Designing a minibinder for bacterial N-acetylglucosaminylphosphatidylinositol deacetylase

The target is a bacterial N-acetylglucosaminylphosphatidylinositol deacetylase: MEKYNKTTEFYVPDNKPLEEAIKRTTHMAILAHHDDIEIGAIDGVLQTFQKPDKWFFGVVVTDGSGSSRGGNYAHYTNEEMMVVRNLEQKKAAYLGEYGLQAFINSPSKQTKDPQDTVVVEEIRKMILDAQPEVLYTHNLADKHDTHIGVVTKTIKALRLLPKDKRPKKLYAVEVWRDLDWLNDDEKVAFSVGGRPNLTNSLVEVFDSQIDGAKRYDLAAIGRRLANATFATAHALDQSDQVVNGMDLTPLIEDDSLDMVTFILDAIDRFRLDVEQKIRKIL

The starting binder, which is the first template: MTVDEIVEEVKNSKDAKDEKDKEILRADSKRLKDVLEQDDFDDEEVENQKDSLVGEIKKFAPELEDVARDIAKITVDEADKLKETVKRILKVLQ

Co-folded model of the target and the binder:
Amino acid sequence: MEKYNKTTEFYVPDNKPLEEAIKRTTHMAILAHHDDIEIGAIDGVLQTFQKPDKWFFGVVVTDGSGSSRGGNYAHYTNEEMMVVRNLEQKKAAYLGEYGLQAFINSPSKQTKDPQDTVVVEEIRKMILDAQPEVLYTHNLADKHDTHIGVVTKTIKALRLLPKDKRPKKLYAVEVWRDLDWLNDDEKVAFSVGGRPNLTNSLVEVFDSQIDGAKRYDLAAIGRRLANATFATAHALDQSDQVVNGMDLTPLIEDDSLDMVTFILDAIDRFRLDVEQKIRKIL
Amino acid sequence: MTVDEIVEEVKNSKDAKDEKDKEILRADSKRLKDVLEQDDFDDEEVENQKDSLVGEIKKFAPELEDVARDIAKITVDEADKLKETVKRILKVLQ
């Protein structure tokens, strides 16, 4: 088992030894902030929840010190917020019966620093030890620089591994844009209905962000409901809730494929679709 | 809105509010001010604390919706304008 930084924290909800907990992993998510997993990578949680031989490993990269805080949290220091955010994430990991939760505890400035290799190396070690079949992370077309920092560092980390040590699938999820800019036939539609008491509760444990900032719980629920109807990839198999993703697997199958070019080509296909439809009807 | 107009709208709304509501708005304003006074502040932390302030201004009074929207539009590249705005809000909430 790899040696991890002293600032990296692990939480094993069922109290198994760490080496057992990490090696049982089948689905893994690496996302920037506390709650990002439960909002965007919820498919990974559902694919493993109470399923034999399926285990979810959640990784939060940042330390939560700069989190939004209002209302009853308005007087909390950065250090107090780190404690609150850490506890909220552990509640989610316990409720979702994750196989393992990790906190890299990187300041967000470090996570966004293109010269940083410490976070890249920590991610590489976790993926090497966990050997996930499926990995979820942020998308390159994200609006938040820290989300972009996480996805770019995750791809760099994967490219440091031999190809036979990489997951079979790499998916991007988006918290804010929800892939509305991507053509429908390029989306991956994750069916996430069927357990609304679980999936809603997983978002609701993040009280500091819901009470102290924005109704992320209502936003997440509303998008899942809307996606089931307005951007359903399969009309006959319609779930009542859908989260959309993007398949980034080509970026870890071909190390020469430029990340910027890859995402801009997808945006250009959307632009071209819009242009062609207007010109046909104009 | 100008900074002057933003501050005047907050000033005009405060007298109808109890001390708990004012204390929360002061805390949000002070926290954003303190982040902006750091020599090498984190843009994401500025955005997060600006979002908290914007949310609290909306809760503070319905008539401040346009104020909240205009503060939200002040980018991190305009840090001096944002810092002046929160400093002056703090003064009118004293």

All structures and effects on binding described here come from calculation, not experiment.

What does R31→P do in the binder's second helix? It is predicted to diminish binding sharply. R31 lies against target R69, despite their like charges, and hydrogen-bonds to the backbone of target R69 and A74. The variant cannot be placed reliably on the target, probably because proline cannot supply those bonds and also distorts helices.

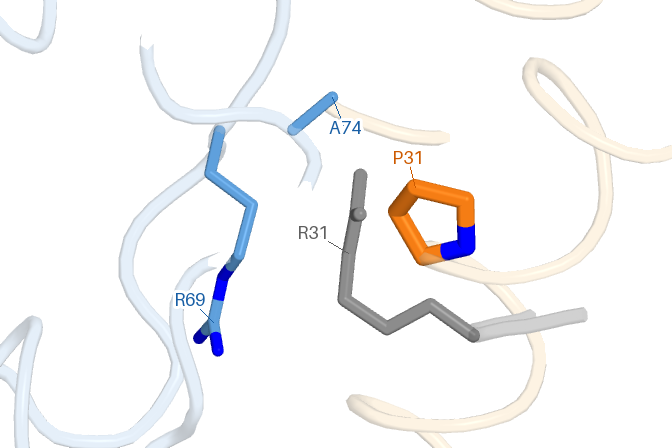
R31→P, with the old side chain in gray, the new one in orange, and target R69 and A74 in blue. Here and below, any dashes link polar atoms that lie close in one sampled model; the text goes by what most predictions agree on, which may be fewer bonds.

How does D40→M fare in the loop after that helix? It ranks far worse. D40 holds target K109 through a salt bridge and a backbone hydrogen bond, while the methionine variant has no dependable bound structure. Losing the negative charge opposite the lysine is a likely cause.

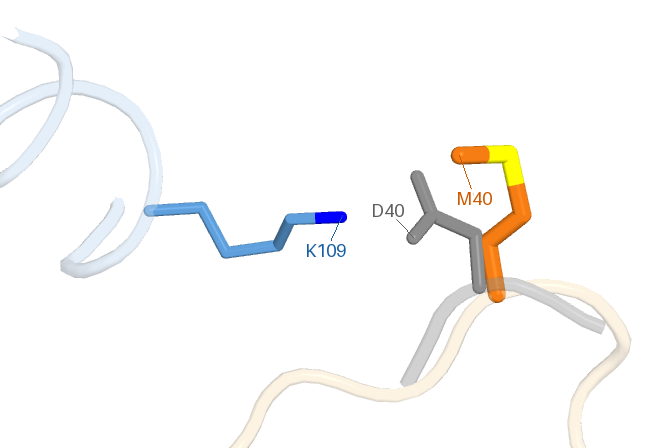
D40→M laid onto the template's pose, beside target K109.

What follows from E45→S in the binder's third helix? The calculation strongly disfavors it. E45 rests against target G66 and hydrogen-bonds to target N78. Serine can form hydrogen bonds too, but is presumably too short to span this gap, and the binder's placement becomes uncertain.

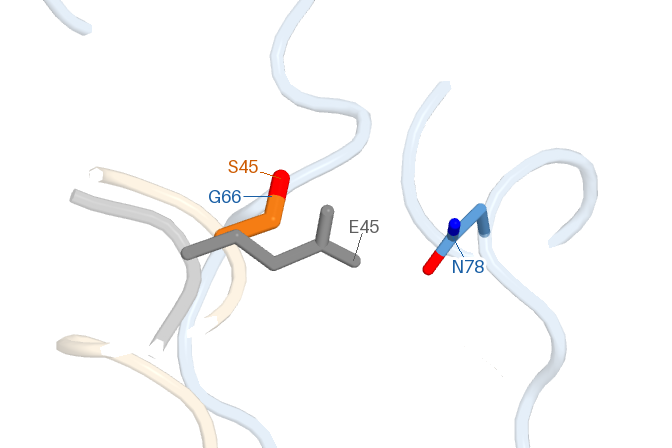
E45→S with target G66 and N78.

Does D4→E, in the binder's first helix, make a difference? It is predicted to be tolerated, ranking about level with the template, which stays unchanged. The substitution preserves the charge, and neither side chain makes lasting contact with the target.

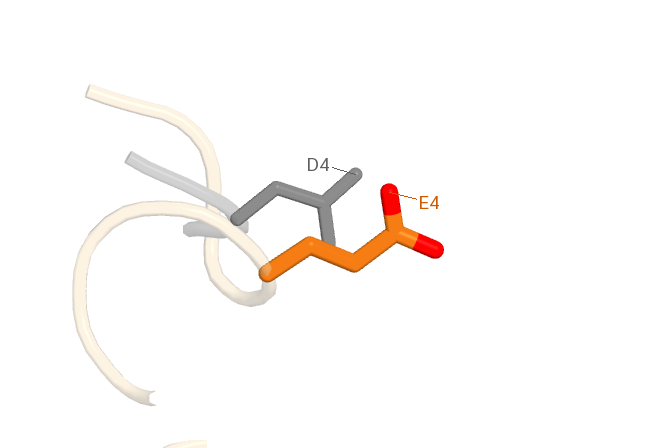
D4→E, with no target residue close enough to draw.

What is the effect of E23→S in the binder's second helix? It is predicted to boost binding. Glutamate only grazes target H75, whereas serine hydrogen-bonds to it through both side chain and backbone. Binder I24 also settles against target A74, and binder E44 gains a salt bridge to target K112. A small polar residue may let the helix approach this target loop more closely. The variant becomes the template.

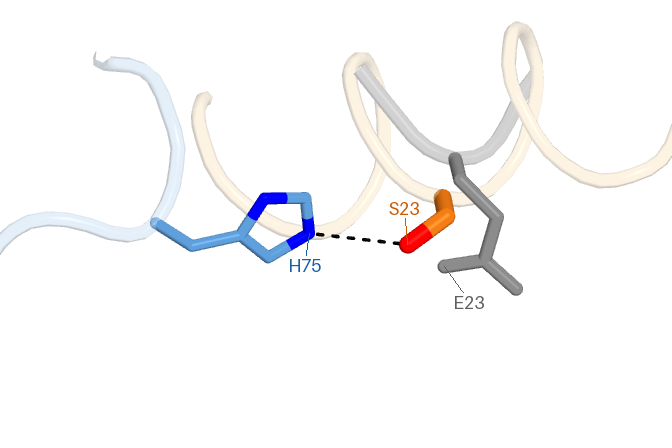
E23→S with target H75.

What happens when K20→T and R31→K in the second helix accompany E45→V in the third? The result is expected to be a much weaker binder. In the template, K20 only brushes target N72, but R31 bonds to the target backbone and E45 to target N78. Lysine lacks arginine's broad array of hydrogen-bond donors, and valine's side chain cannot hydrogen-bond at all. Either loss could explain why no reliable complex emerges, but the three effects cannot be separated.

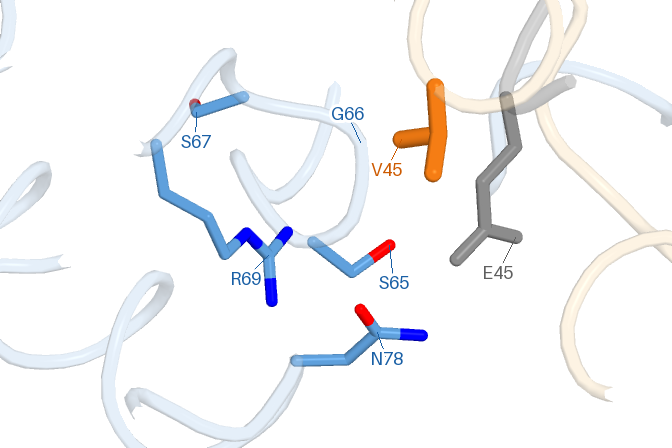
E45→V with target S65, G66, S67, R69 and N78.

How does the binder respond to E44→N in its third helix? This substitution is predicted to be severely damaging. E44 hydrogen-bonds to target H33 and T146 and pairs with the charge of target K112. Asparagine is shorter and neutral, so it probably cannot sustain this network, and the model finds no convincing fit.

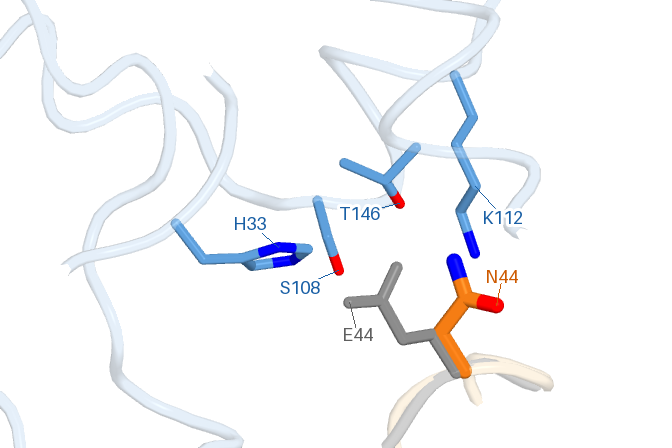
E44→N laid onto the template's pose, with target H33, S108, K112 and T146.

Where does D42→Y, in the loop before the third helix, rank? Far worse than the template. D42 hydrogen-bonds to target S108, leans on target K109 and forms a salt bridge with target K112. With tyrosine the binding arrangement is unresolved, plausibly because a bulky neutral ring is a poor replacement for a small acid beside these lysines.

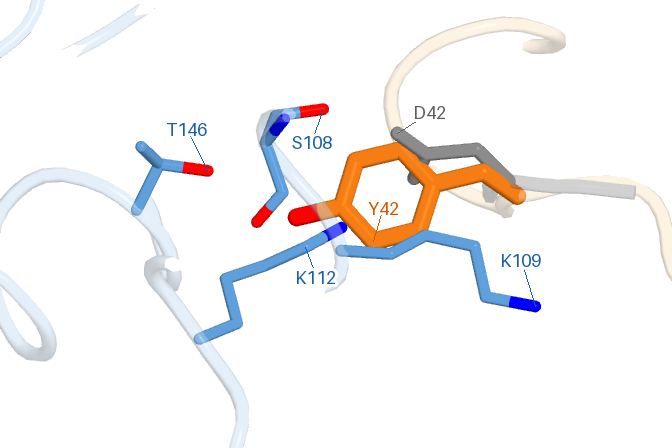
D42→Y laid onto the template's pose, with target S108, K109, K112 and T146.

What comes of E56→D in the binder's third helix? The calculation favors it. Glutamate merely skims target G70 and G71, while aspartate sits against G70 and hydrogen-bonds to the backbone of G71. Binder F60 also gains contact with target G71, and binder N48 with target S68. Glycines leave their backbone accessible, and the shorter acid seems better positioned to use it. This variant, carrying S23 and D56, is now the template.

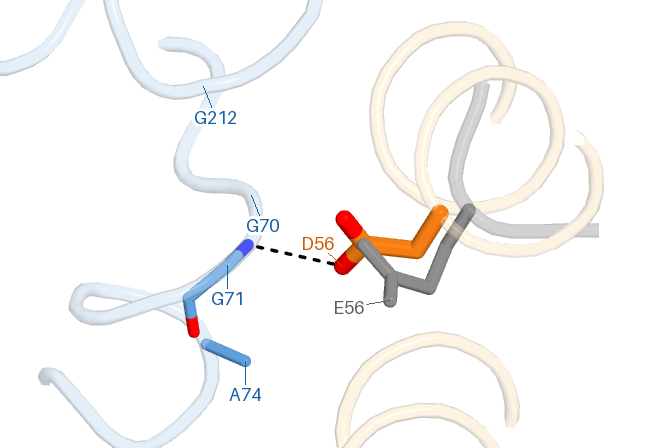
E56→D with target G70, G71, A74 and G212.

How do S23→H, E44→A and E45→T fare together in the second and third helices? They are predicted to diminish binding greatly. In the template, S23 bonds to target H75, E44 engages target H33, K112, H144 and T146, and E45 meets target G66 and N78. The variant has no trustworthy placement. Removing both acids is a plausible cause, given the single substitutions at those positions, but the larger histidine may also contribute.

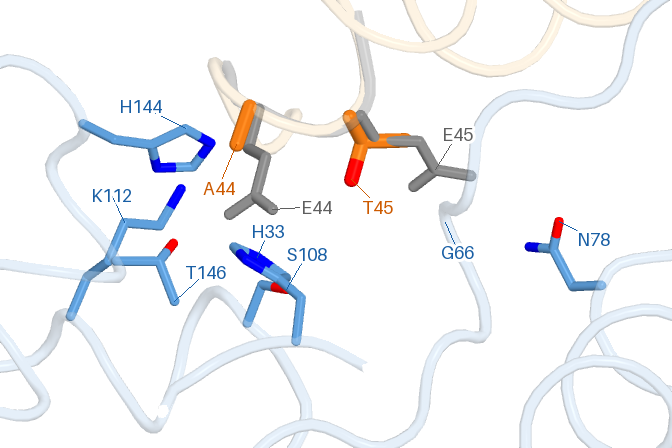
E44→A and E45→T laid onto the template's pose, with target residues including H33, G66, N78, K112 and T146.

Does R69→F, in the binder's fourth helix, change the prediction? It ranks about the same, so the template is retained. Exchanging a charge for an aromatic ring is a large chemical change, but neither residue at this binder position touches the target consistently.

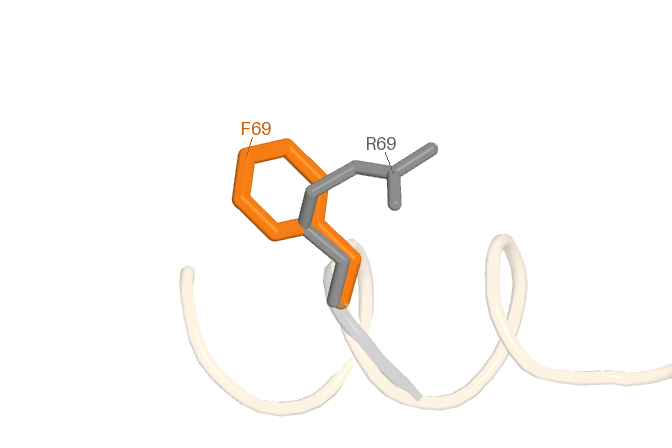
Binder R69→F, with no target residue near enough to show.

What if the binder's R69→F is combined with E9→R in the first helix and V86→A in the fifth? The combination is predicted to be advantageous and becomes the template. None of these positions has a persistent target contact before or after, so contacts do not explain the gain. R69→F alone makes little difference, and no single substitution can be given the credit.

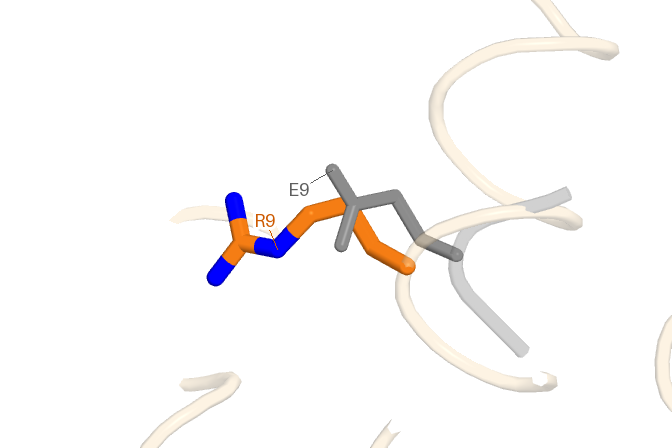
E9→R, with no target residue close enough to draw.

What does N48→Y do in the binder's third helix? The variant is expected to be a weaker binder. N48 hydrogen-bonds to the backbone of target G66 and, through its own backbone, to target S68. Tyrosine lies against target H144 instead. Binder D42 gains contact with target K109, and binder E44 with target D145, but the hydrogen bonds from E44 to target H33 and from binder E45 to target N78 disappear. The new contacts apparently do not repay the lost polar ones.

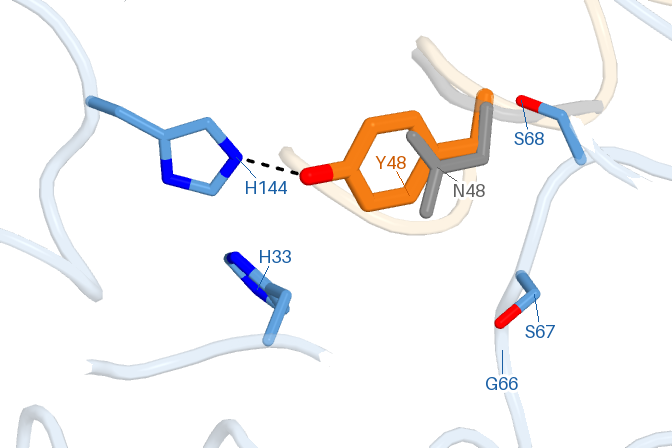
N48→Y with target H33, G66, S67, S68 and H144.

How does D56→N, further along that helix, compare with the template? It is strongly disfavored by the calculation. Asparagine keeps the contact with target G70 and the bond to the backbone of target G71, so its own contacts do not explain the drop. Elsewhere, binder I24 loses contact with target G71, and binder A27 and R31 with target A74. Taken with E56→D, this suggests that both short length and negative charge matter here.

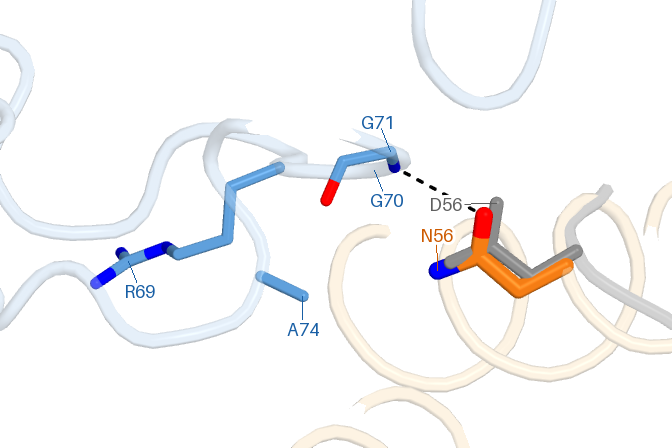
D56→N with target R69, G70, G71 and A74.

What is the effect of D42→T in the loop before the third helix? It ranks worse. Threonine touches target K109 and K112 but cannot make aspartate's salt bridge to K112. Binder E44 also loses its bridge to that lysine, binder D40 its backbone bond to target K109, and binder R31 its contact with target A74. Binder D43 comes near the like-charged target D145. As with tyrosine, removing the acid appears to unsettle the pairing with the lysines.

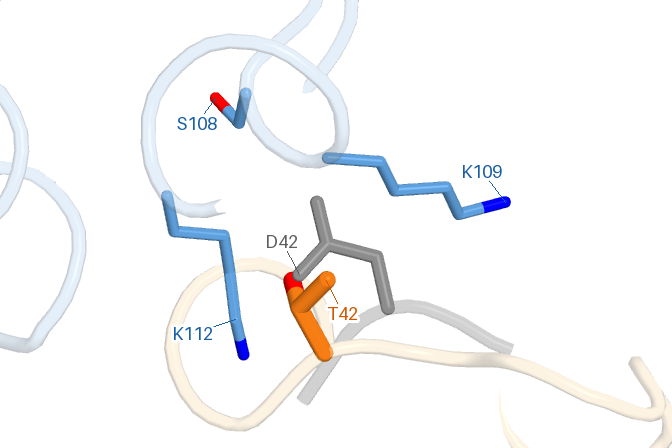
D42→T with target S108, K109 and K112.

The best design overall carries E9→R, E23→S, E56→D, R69→F and V86→A. It ranks far better than the start, and its interface is predicted with confidence.

Its sequence is: MTVDEIVERVKNSKDAKDEKDKSILRADSKRLKDVLEQDDFDDEEVENQKDSLVGDIKKFAPELEDVAFDIAKITVDEADKLKETAKRILKVLQ

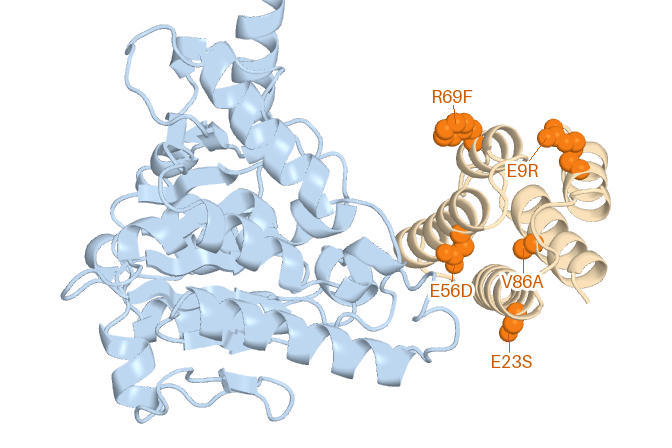
The final complex, with the target in pale blue, the binder in pale orange, and side chains that differ from the start as orange spheres.

Against this target, the predictions favor a largely polar interface. One part needs acids: binder D40, D42 and E44 face target K109 and K112, with E44 also reaching target H33 and T146. The other follows the target's glycine-rich stretch from G66 to N78, where side-chain length and hydrogen bonding appear decisive. There the preferred binder residues are a small hydroxyl at 23, arginine at 31, a long acid at 45, a compact amide at 48 and a short acid at 56.

Other modelled contacts are untested by substitution. Binder I24, A27 and F60 give that same stretch nonpolar support, Q49 and S52 bond to its backbone, and binder D51 and K59 pair with target K214 and D211, respectively. The predictions argue against proline at binder position 31, aromatic bulk at 42 or 48, and neutral replacements for the acids at 40, 42, 44, 45 and 56.